The target is prefoldin subunit alpha from Methanomicrobiales, possibly a single domain of it.

Target: MVSNLDNVDPREIEMLQQYLNEFGQQAEAYTAQLQILEQRRIESLTAIETIKNIGSQPDNTMLLEIGGGASMKVKALEPDNVFVNIGSNVIVEKTSDESVSYLEDRIIELEALEKKVSETITEIRKQASDVAKKMEDLYKKYQAQSGN
Starting binder: SKVEEMREHLLEVGEKLLEFIEKLLEEADGIAAFIIELYRKQVEVDVEVLEEFSDDEELYKEIEEGFKILIKQLKKAAERLGMDDYEELEDIL

The predicted pose of the binder on its target:
Amino acid sequence: MVSNLDNVDPREIEMLQQYLNEFGQQAEAYTAQLQILEQRRIESLTAIETIKNIGSQPDNTMLLEIGGGASMKVKALEPDNVFVNIGSNVIVEKTSDESVSYLEDRIIELEALEKKVSETITEIRKQASDVAKKMEDLYKKYQAQSGN
Amino acid sequence: SKVEEMREHLLEVGEKLLEFIEKLLEEADGIAAFIIELYRKQVEVDVEVLEEFSDDEELYKEIEEGFKILIKQLKKAAERLGMDDYEELEDIL
């Protein structure tokens, strides 16, 4: 009996192409998730900046952006009393210092999640590169078998 | 709330996806096992995000869209392995 282990099955190339497509779809999904996490981190940083700026202003005034490039001058009624959603749909009152501390801890959590998602994207791209290389080698063998 | 109900539902779906992935890993080897391990890590990260963030409908919608894609990919993985017991993935979303 002659084993034909060097012959390329075109179905193997098709299967690897399907895996490569799947890697691409998941990389796109994870990239979108990463962008949302990054935006949440930036929102937390901005909230910290706003809390500190109100506390440093005479008369507790600020410009409130109201959309369309418009802003309104407002005065914080209770500048050291911030309402913070701490999870599970629970909103609590915190001082400015407590709110900054909470938001800083939130940023640390977001950075850790962003790192995990970014590492997953890197792993997907590495596997995609390995699959693409294997496909290229198999395709060259298949062309040689076909006399091209 | 509807947003919290969505979060709890997605957590439940994530758990079911992890259970199904373990079944696939019992049968898979080589590159198929590597791909299925990546699917497991993807669900584990999504579950962690769901556990850390409440009242974030936009984030939950992205996870839900990712789960829709993943369910289709897991069905294909099961078919490639010659498995036909992926009915538990039907309509879990």

Structures and binding effects alike are computed here, not measured, and either could be wrong.

### Candidate 1: L38F

Binding to the target after L38F: predicted to be about unchanged, tentatively. The starting design, our first incumbent, stays in place. Leu38 sits on the binder's helix 2, where it packs against the target's Phe23, Glu123 and Gln127. Phe38 touches the same three residues. Both side chains are large and nonpolar, which probably explains why the swap matters so little.

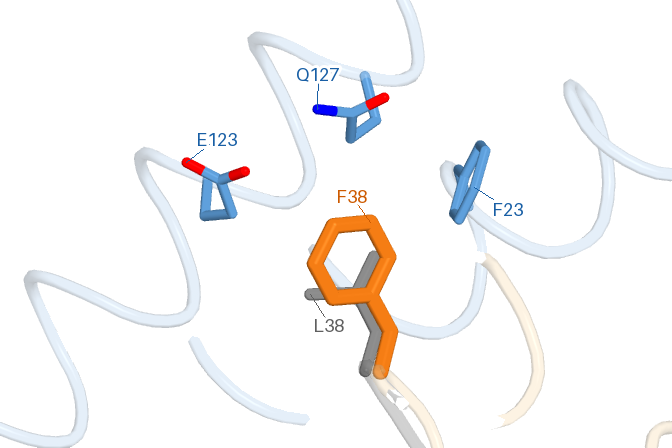
Close-up of L38F, with the old side chain in gray, the new one in orange and the target's Phe23, Glu123 and Gln127 in blue. In every panel, a dashed line is a polar contact in that particular model; the description keeps to bonds found in a majority of the models.

### Candidate 2: I35E

Should the I35E mutation be made, recognition of the target is predicted to continue about as before, so the incumbent stays. Ile35, on helix 2, packs on the target's Tyr19 and Phe23. Glu35 still packs on both, but its negative charge now lies close to the target's Glu22, a likely drawback. Elsewhere, the binder's Glu52 and Lys76 gain salt bridges to the target's Arg106 and Glu22, while Tyr39 loses its hydrogen bond to Glu22, and Leu38 and Gln42 each lose a packing contact. These changes may roughly cancel.

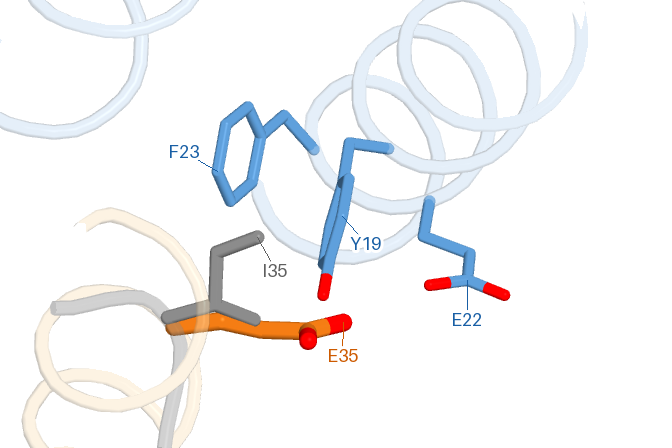
Close-up of I35E beside the target's Tyr19, Glu22 and Phe23.

### Candidate 3: L59I

Following L59I, the target is predicted to be bound about as well as by the incumbent, which is kept. Leu59, on helix 3, packs on the target's Ile36 and Leu37. Ile59 keeps both contacts and adds Gln33. In the loop between helices 2 and 3, the binder's Asp55 also gains a hydrogen bond to the backbone of the target's Asn89. Leucine and isoleucine are equally greasy and the same size, so a near tie is unsurprising.

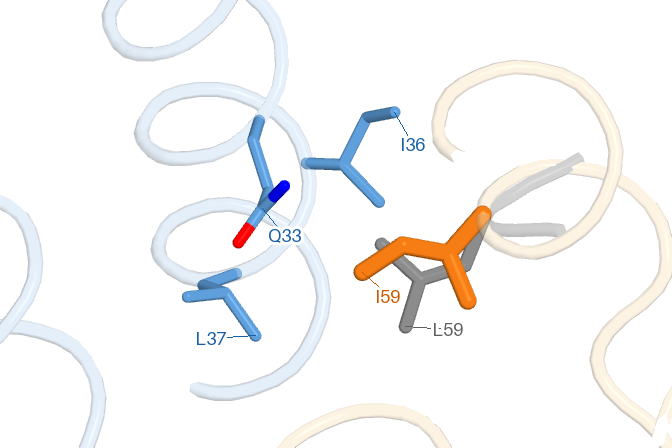
Close-up of L59I beside the target's Gln33, Ile36 and Leu37.

### Candidate 4: D56E

Here is the binder carrying D56E, which is predicted to match the incumbent in binding the target; the incumbent stays. Asp56 lies in the loop and forms a salt bridge with the target's Arg40. Glu56 keeps that bridge and adds one to Arg106. The negative charge is preserved, which probably matters more here than the slightly longer side chain. The extra salt bridge brings no predicted gain.

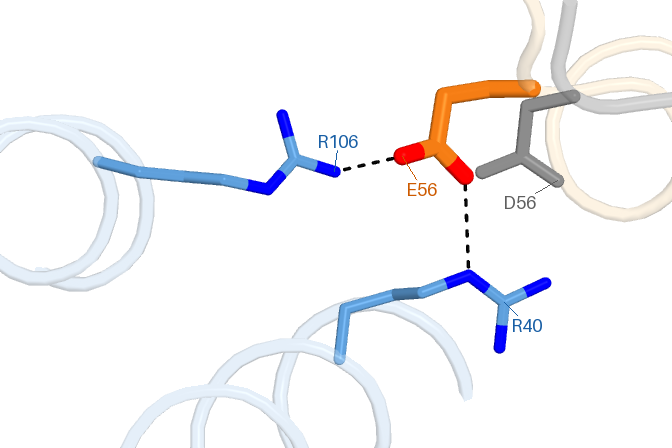
Close-up of D56E beside the target's Arg40 and Arg106.

### Candidate 5: K76N

K76N in the binder is expected to leave affinity for the target about intact, and the incumbent is retained. Lys76, on helix 3, makes only slight contact with the target's Glu22. Asn76 forms a hydrogen bond to that same residue. The mutation gives up a positive charge near an acidic residue but gains a polar contact, and the two effects may offset each other.

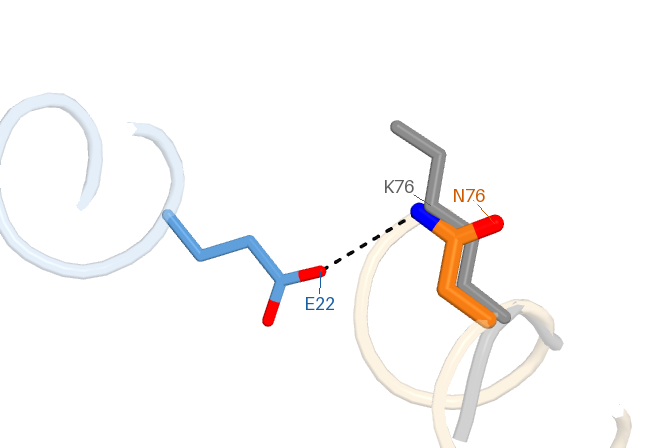
Close-up of K76N beside the target's Glu22.

### Candidate 6: E58V

If the binder takes on E58V, its engagement with the target will likely be preserved, according to the prediction, and the incumbent does not change. Glu58, on helix 3, packs on the target's Ile36 and forms a salt bridge with Arg40. Val58 has no charge to offer and only grazes Arg40. Leu38, Gln42 and Glu48 of the binder each lose a contact as well. One possible reason for the tolerance is that the binder's Asp56 still pairs with Arg40.

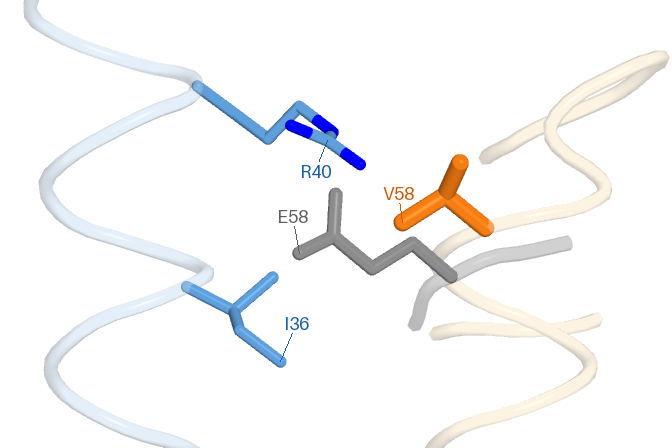
Close-up of E58V beside the target's Ile36 and Arg40.

### Candidate 7: L59N

Binding to the target after L59N: about unchanged, tentatively, in the prediction. The incumbent stays. This is the helix 3 position of candidate 3, but now a polar residue replaces leucine. The packing on the target's Ile36 and Leu37 disappears, leaving Asn59 with a slight touch on Arg40. The whole binder shifts: Phe34 now packs on the target's Phe23, and Leu38 reaches Gln26 and makes a backbone hydrogen bond to Tyr30, while Leu38, Gln42 and Glu48 each lose an older contact. The new contacts may make up for the lost greasy ones.

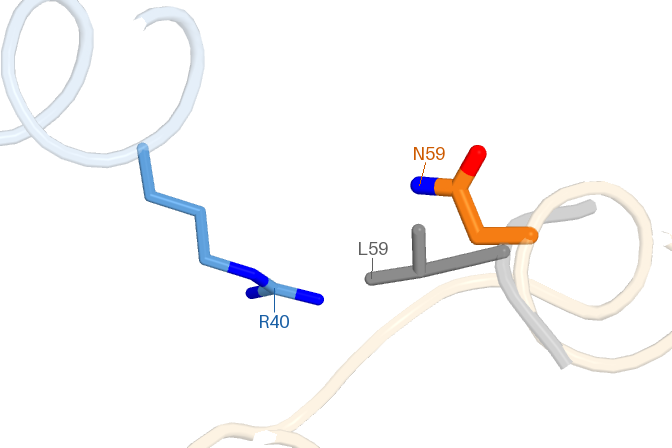
Close-up of L59N beside the target's Arg40, with the old binder laid onto the new pose.

### Candidate 8: D55V

Should D55V be made, recognition of the target is predicted to continue nearly unaltered, and the incumbent holds. Asp55, in the loop, makes only slight contact with the target's Asn85 and Asn89. Val55 packs on Gly87 and Ser88 instead. Tyr39 and Phe53 of the binder also gain packing, on the target's Gln26 and Arg40. None of this added contact translates into a predicted gain, and the contacts do not say why.

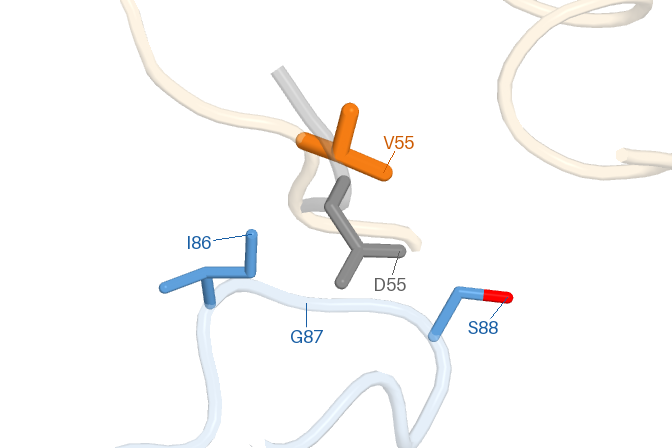
Close-up of D55V beside the target's Ile86, Gly87 and Ser88, with the old binder laid onto the new pose.

### Candidate 9: D55K

Following D55K, the target is predicted to be bound worse than by the incumbent, which therefore stays. The same loop position now carries a positive charge in place of a negative one. Lys55 packs on the target's Asn89, where Asp55 made only slight contact, so the contacts alone do not explain the loss. Since neutral valine held level here, the positive charge itself may be the problem.

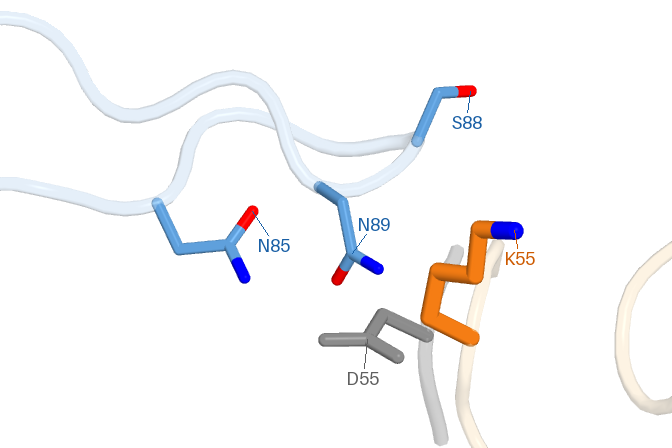
Close-up of D55K beside the target's Asn85, Ser88 and Asn89.

### Candidate 10: D56N

Here is the binder carrying D56N, which is predicted to fall far behind the incumbent in binding the target. The incumbent stays. Asp56 makes a salt bridge to the target's Arg40. Asparagine is nearly the same size but uncharged, and with it the model no longer places the binder on the target with any confidence, so there are no new contacts to read. The lost charge is the likely cause, because glutamate, which keeps it, was tolerated at this position.

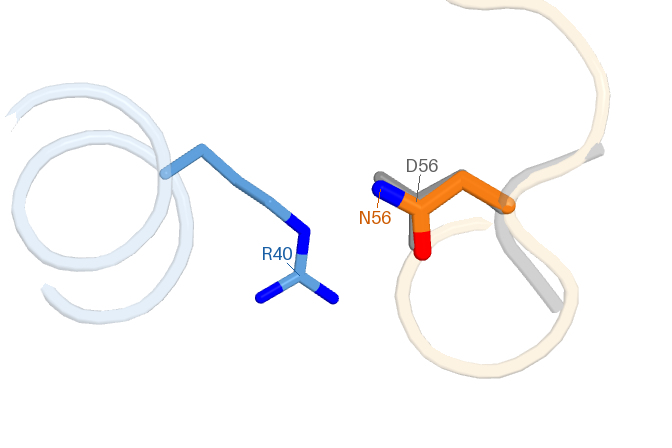
Close-up of D56N beside the target's Arg40, with the variant laid onto the earlier design's pose.

### Candidate 11: S54K

S54K in the binder is expected to leave affinity for the target about where it was, and the incumbent is kept. Ser54, in the loop, only brushes the target's Gly87. The longer Lys54 packs on that glycine, while the binder's Gln42, on helix 2, loses its hydrogen bond to the target's Gln26. The small gain and the small loss may balance.

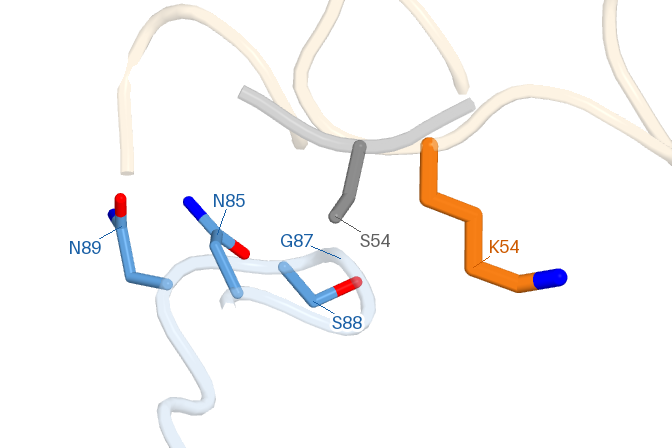
Close-up of S54K beside the target's Asn85, Gly87, Ser88 and Asn89.

### Candidate 12: Q73L

If the binder takes on Q73L, its engagement with the target will likely be preserved, by the model's estimate. The incumbent remains. Gln73, on helix 3, packs on the target's Glu22 and hydrogen-bonds to that residue's backbone and to Gln26. Leu73 keeps the packing but cannot make side-chain hydrogen bonds. Tyr39 of the binder gains packing on Gln26, and Leu38 loses its contact with Gln127. Leucine's greasiness may compensate for the missing polar contacts.

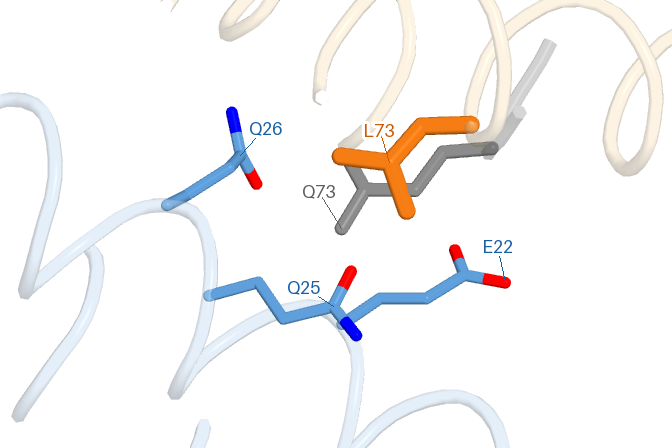
Close-up of Q73L beside the target's Glu22, Gln25 and Gln26.

### Candidate 13: E48M

Binding to the target after E48M: predicted to be about unchanged, again tentatively, so the incumbent stays. Glu48, on helix 2, packs on the target's Lys116 and forms a salt bridge with it. Met48 gives up that charge pairing and packs on Leu113 instead, a natural match between two nonpolar side chains. The binder also shifts: Phe34, Ile35 and Leu38 pick up contacts with the target's Phe23 and Gln26, while Leu38 and Gln42 lose others. Greasy contact may stand in for the salt bridge here.

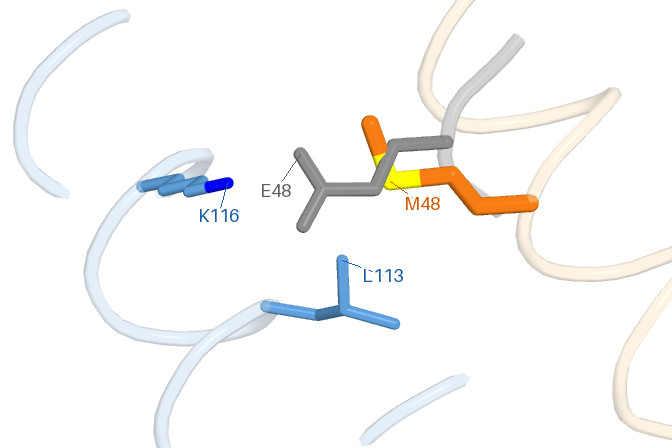
Close-up of E48M beside the target's Leu113 and Lys116.

### Candidate 14: I63S

Should I63S be made, recognition of the target is predicted to stay much the same, and the incumbent is unchanged. Ile63, on helix 3, barely meets the target's Gln33, and the smaller, polar Ser63 does no more. A position with so little contact probably has little to lose.

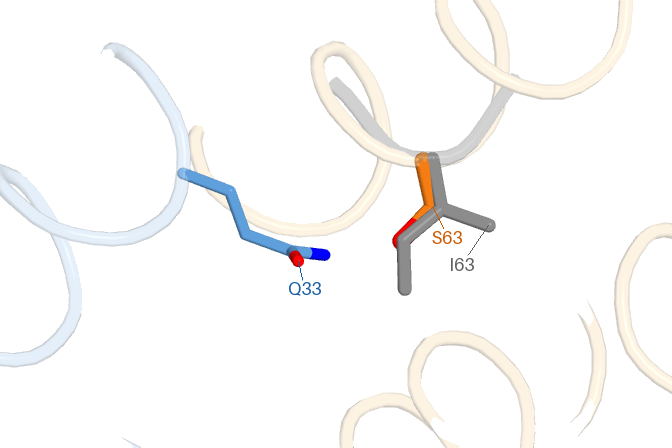
Close-up of I63S beside the target's Gln33.

### Candidate 15: I35R

Following I35R, the target is predicted to be bound better than by the incumbent. The mutation is carried forward, and the I35R design becomes the new incumbent. Position 35 of helix 2 returns, this time with a positive charge. Arg35 packs on the target's Tyr19 and hydrogen-bonds to it, but no longer packs on Phe23. Elsewhere, Lys76 gains a salt bridge to the target's Glu22 and Phe53 packs on Arg40, while Tyr39 and Arg80 each lose a hydrogen bond. A positive charge probably suits the neighborhood of Glu22 better than the negative one of I35E.

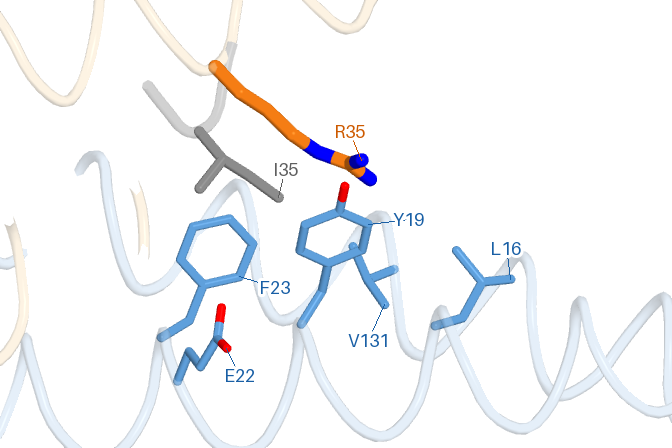
Close-up of I35R beside the target's Leu16, Tyr19, Glu22, Phe23 and Val131.

### Candidate 16: K76I

Here is the I35R binder carrying K76I as well, which is predicted to outperform the incumbent in binding the target. It takes over as the incumbent, with both mutations. In the I35R design, Lys76 on helix 3 packs on the target's Glu22 and forms a salt bridge with it. Ile76 gives up both and packs on Gln18, and Arg35 loses its hydrogen bond to Tyr19. On paper that looks like a loss, so the contacts do not explain the predicted gain.

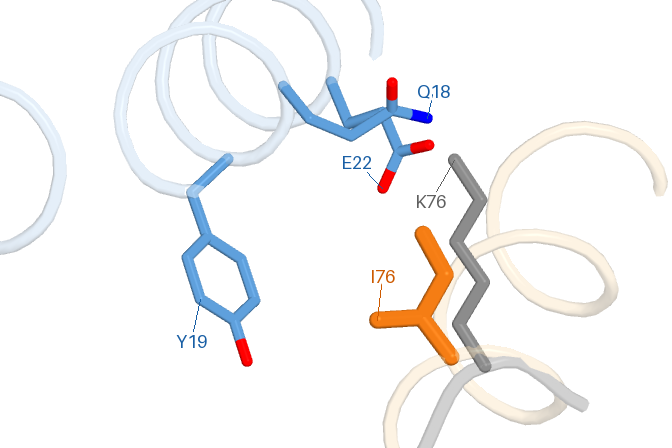
Close-up of K76I beside the target's Gln18, Tyr19 and Glu22.

### Candidate 17: D46N

D46N in the binder is expected to lower affinity for the target, and the I35R/K76I design remains the incumbent. Asp46, on helix 2, packs on the target's Tyr30 and hydrogen-bonds to both Tyr30 and Gln33. Asn46 keeps its contacts with Tyr30 but loses the hydrogen bond to Gln33. Gln42 gains packing on Ile124, apparently not enough to compensate. The two side chains are close in size, so the lost charge and the lost hydrogen bond are the likeliest reasons.

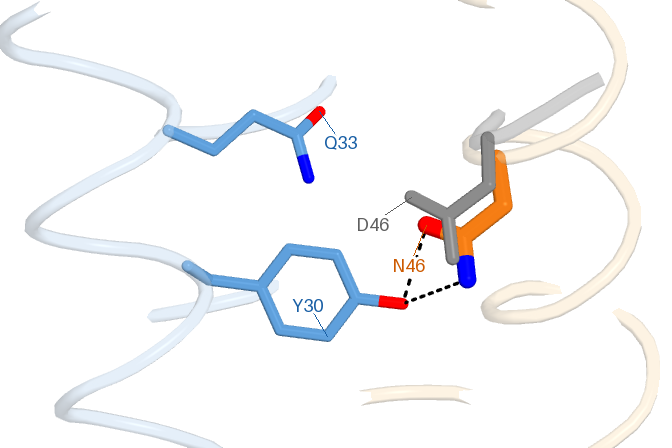
Close-up of D46N beside the target's Tyr30 and Gln33.

### The final design

The best design overall is I35R/K76I, predicted to bind far better than the starting binder.

Final binder: SKVEEMREHLLEVGEKLLEFIEKLLEEADGIAAFRIELYRKQVEVDVEVLEEFSDDEELYKEIEEGFKILIKQLKIAAERLGMDDYEELEDIL

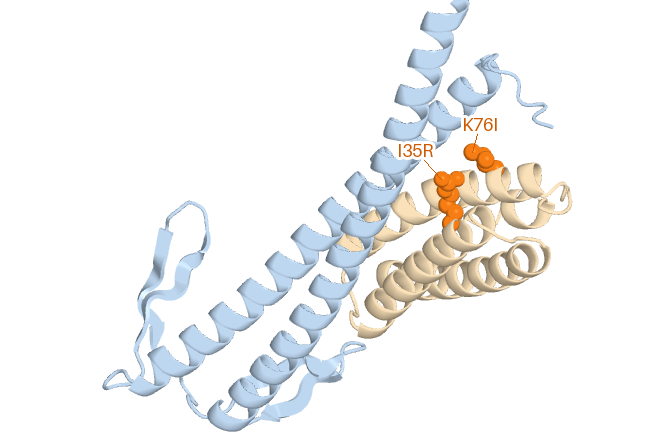
The whole final complex, with the target in pale blue, the binder in pale orange and the side chains that differ from the start as orange spheres.

### What this target wants from a binder

The predictions favor a negative charge at binder position 56, facing the target's Arg40: aspartate and glutamate both serve, while asparagine appears to cost the whole binding pose. Position 46 also favors aspartate over asparagine, beside Tyr30 and Gln33. Position 55 accepts aspartate or valine, but lysine is best avoided.

On helix 2, position 35 favors arginine over isoleucine or glutamate. On helix 3, isoleucine at position 76 is favored once Arg35 is present; it was never tried without it, so its benefit may depend on that partner.

Other positions look forgiving when changed singly in the starting design. Position 38 takes leucine or phenylalanine, and position 59 takes leucine, isoleucine or even asparagine, though asparagine shifts the pose. Positions 48, 58 and 73 tolerate nonpolar replacements despite losing polar contacts. Phe53, which packs on Leu37, Arg40, Arg106 and Leu110 of the target in the final model, was never varied, so its importance is untested.

The broader lesson is to protect the acidic residues at 46 and 56, and not to judge a mutation by its contacts alone: several added contacts without a predicted gain, and K76I gave up a salt bridge yet came out ahead.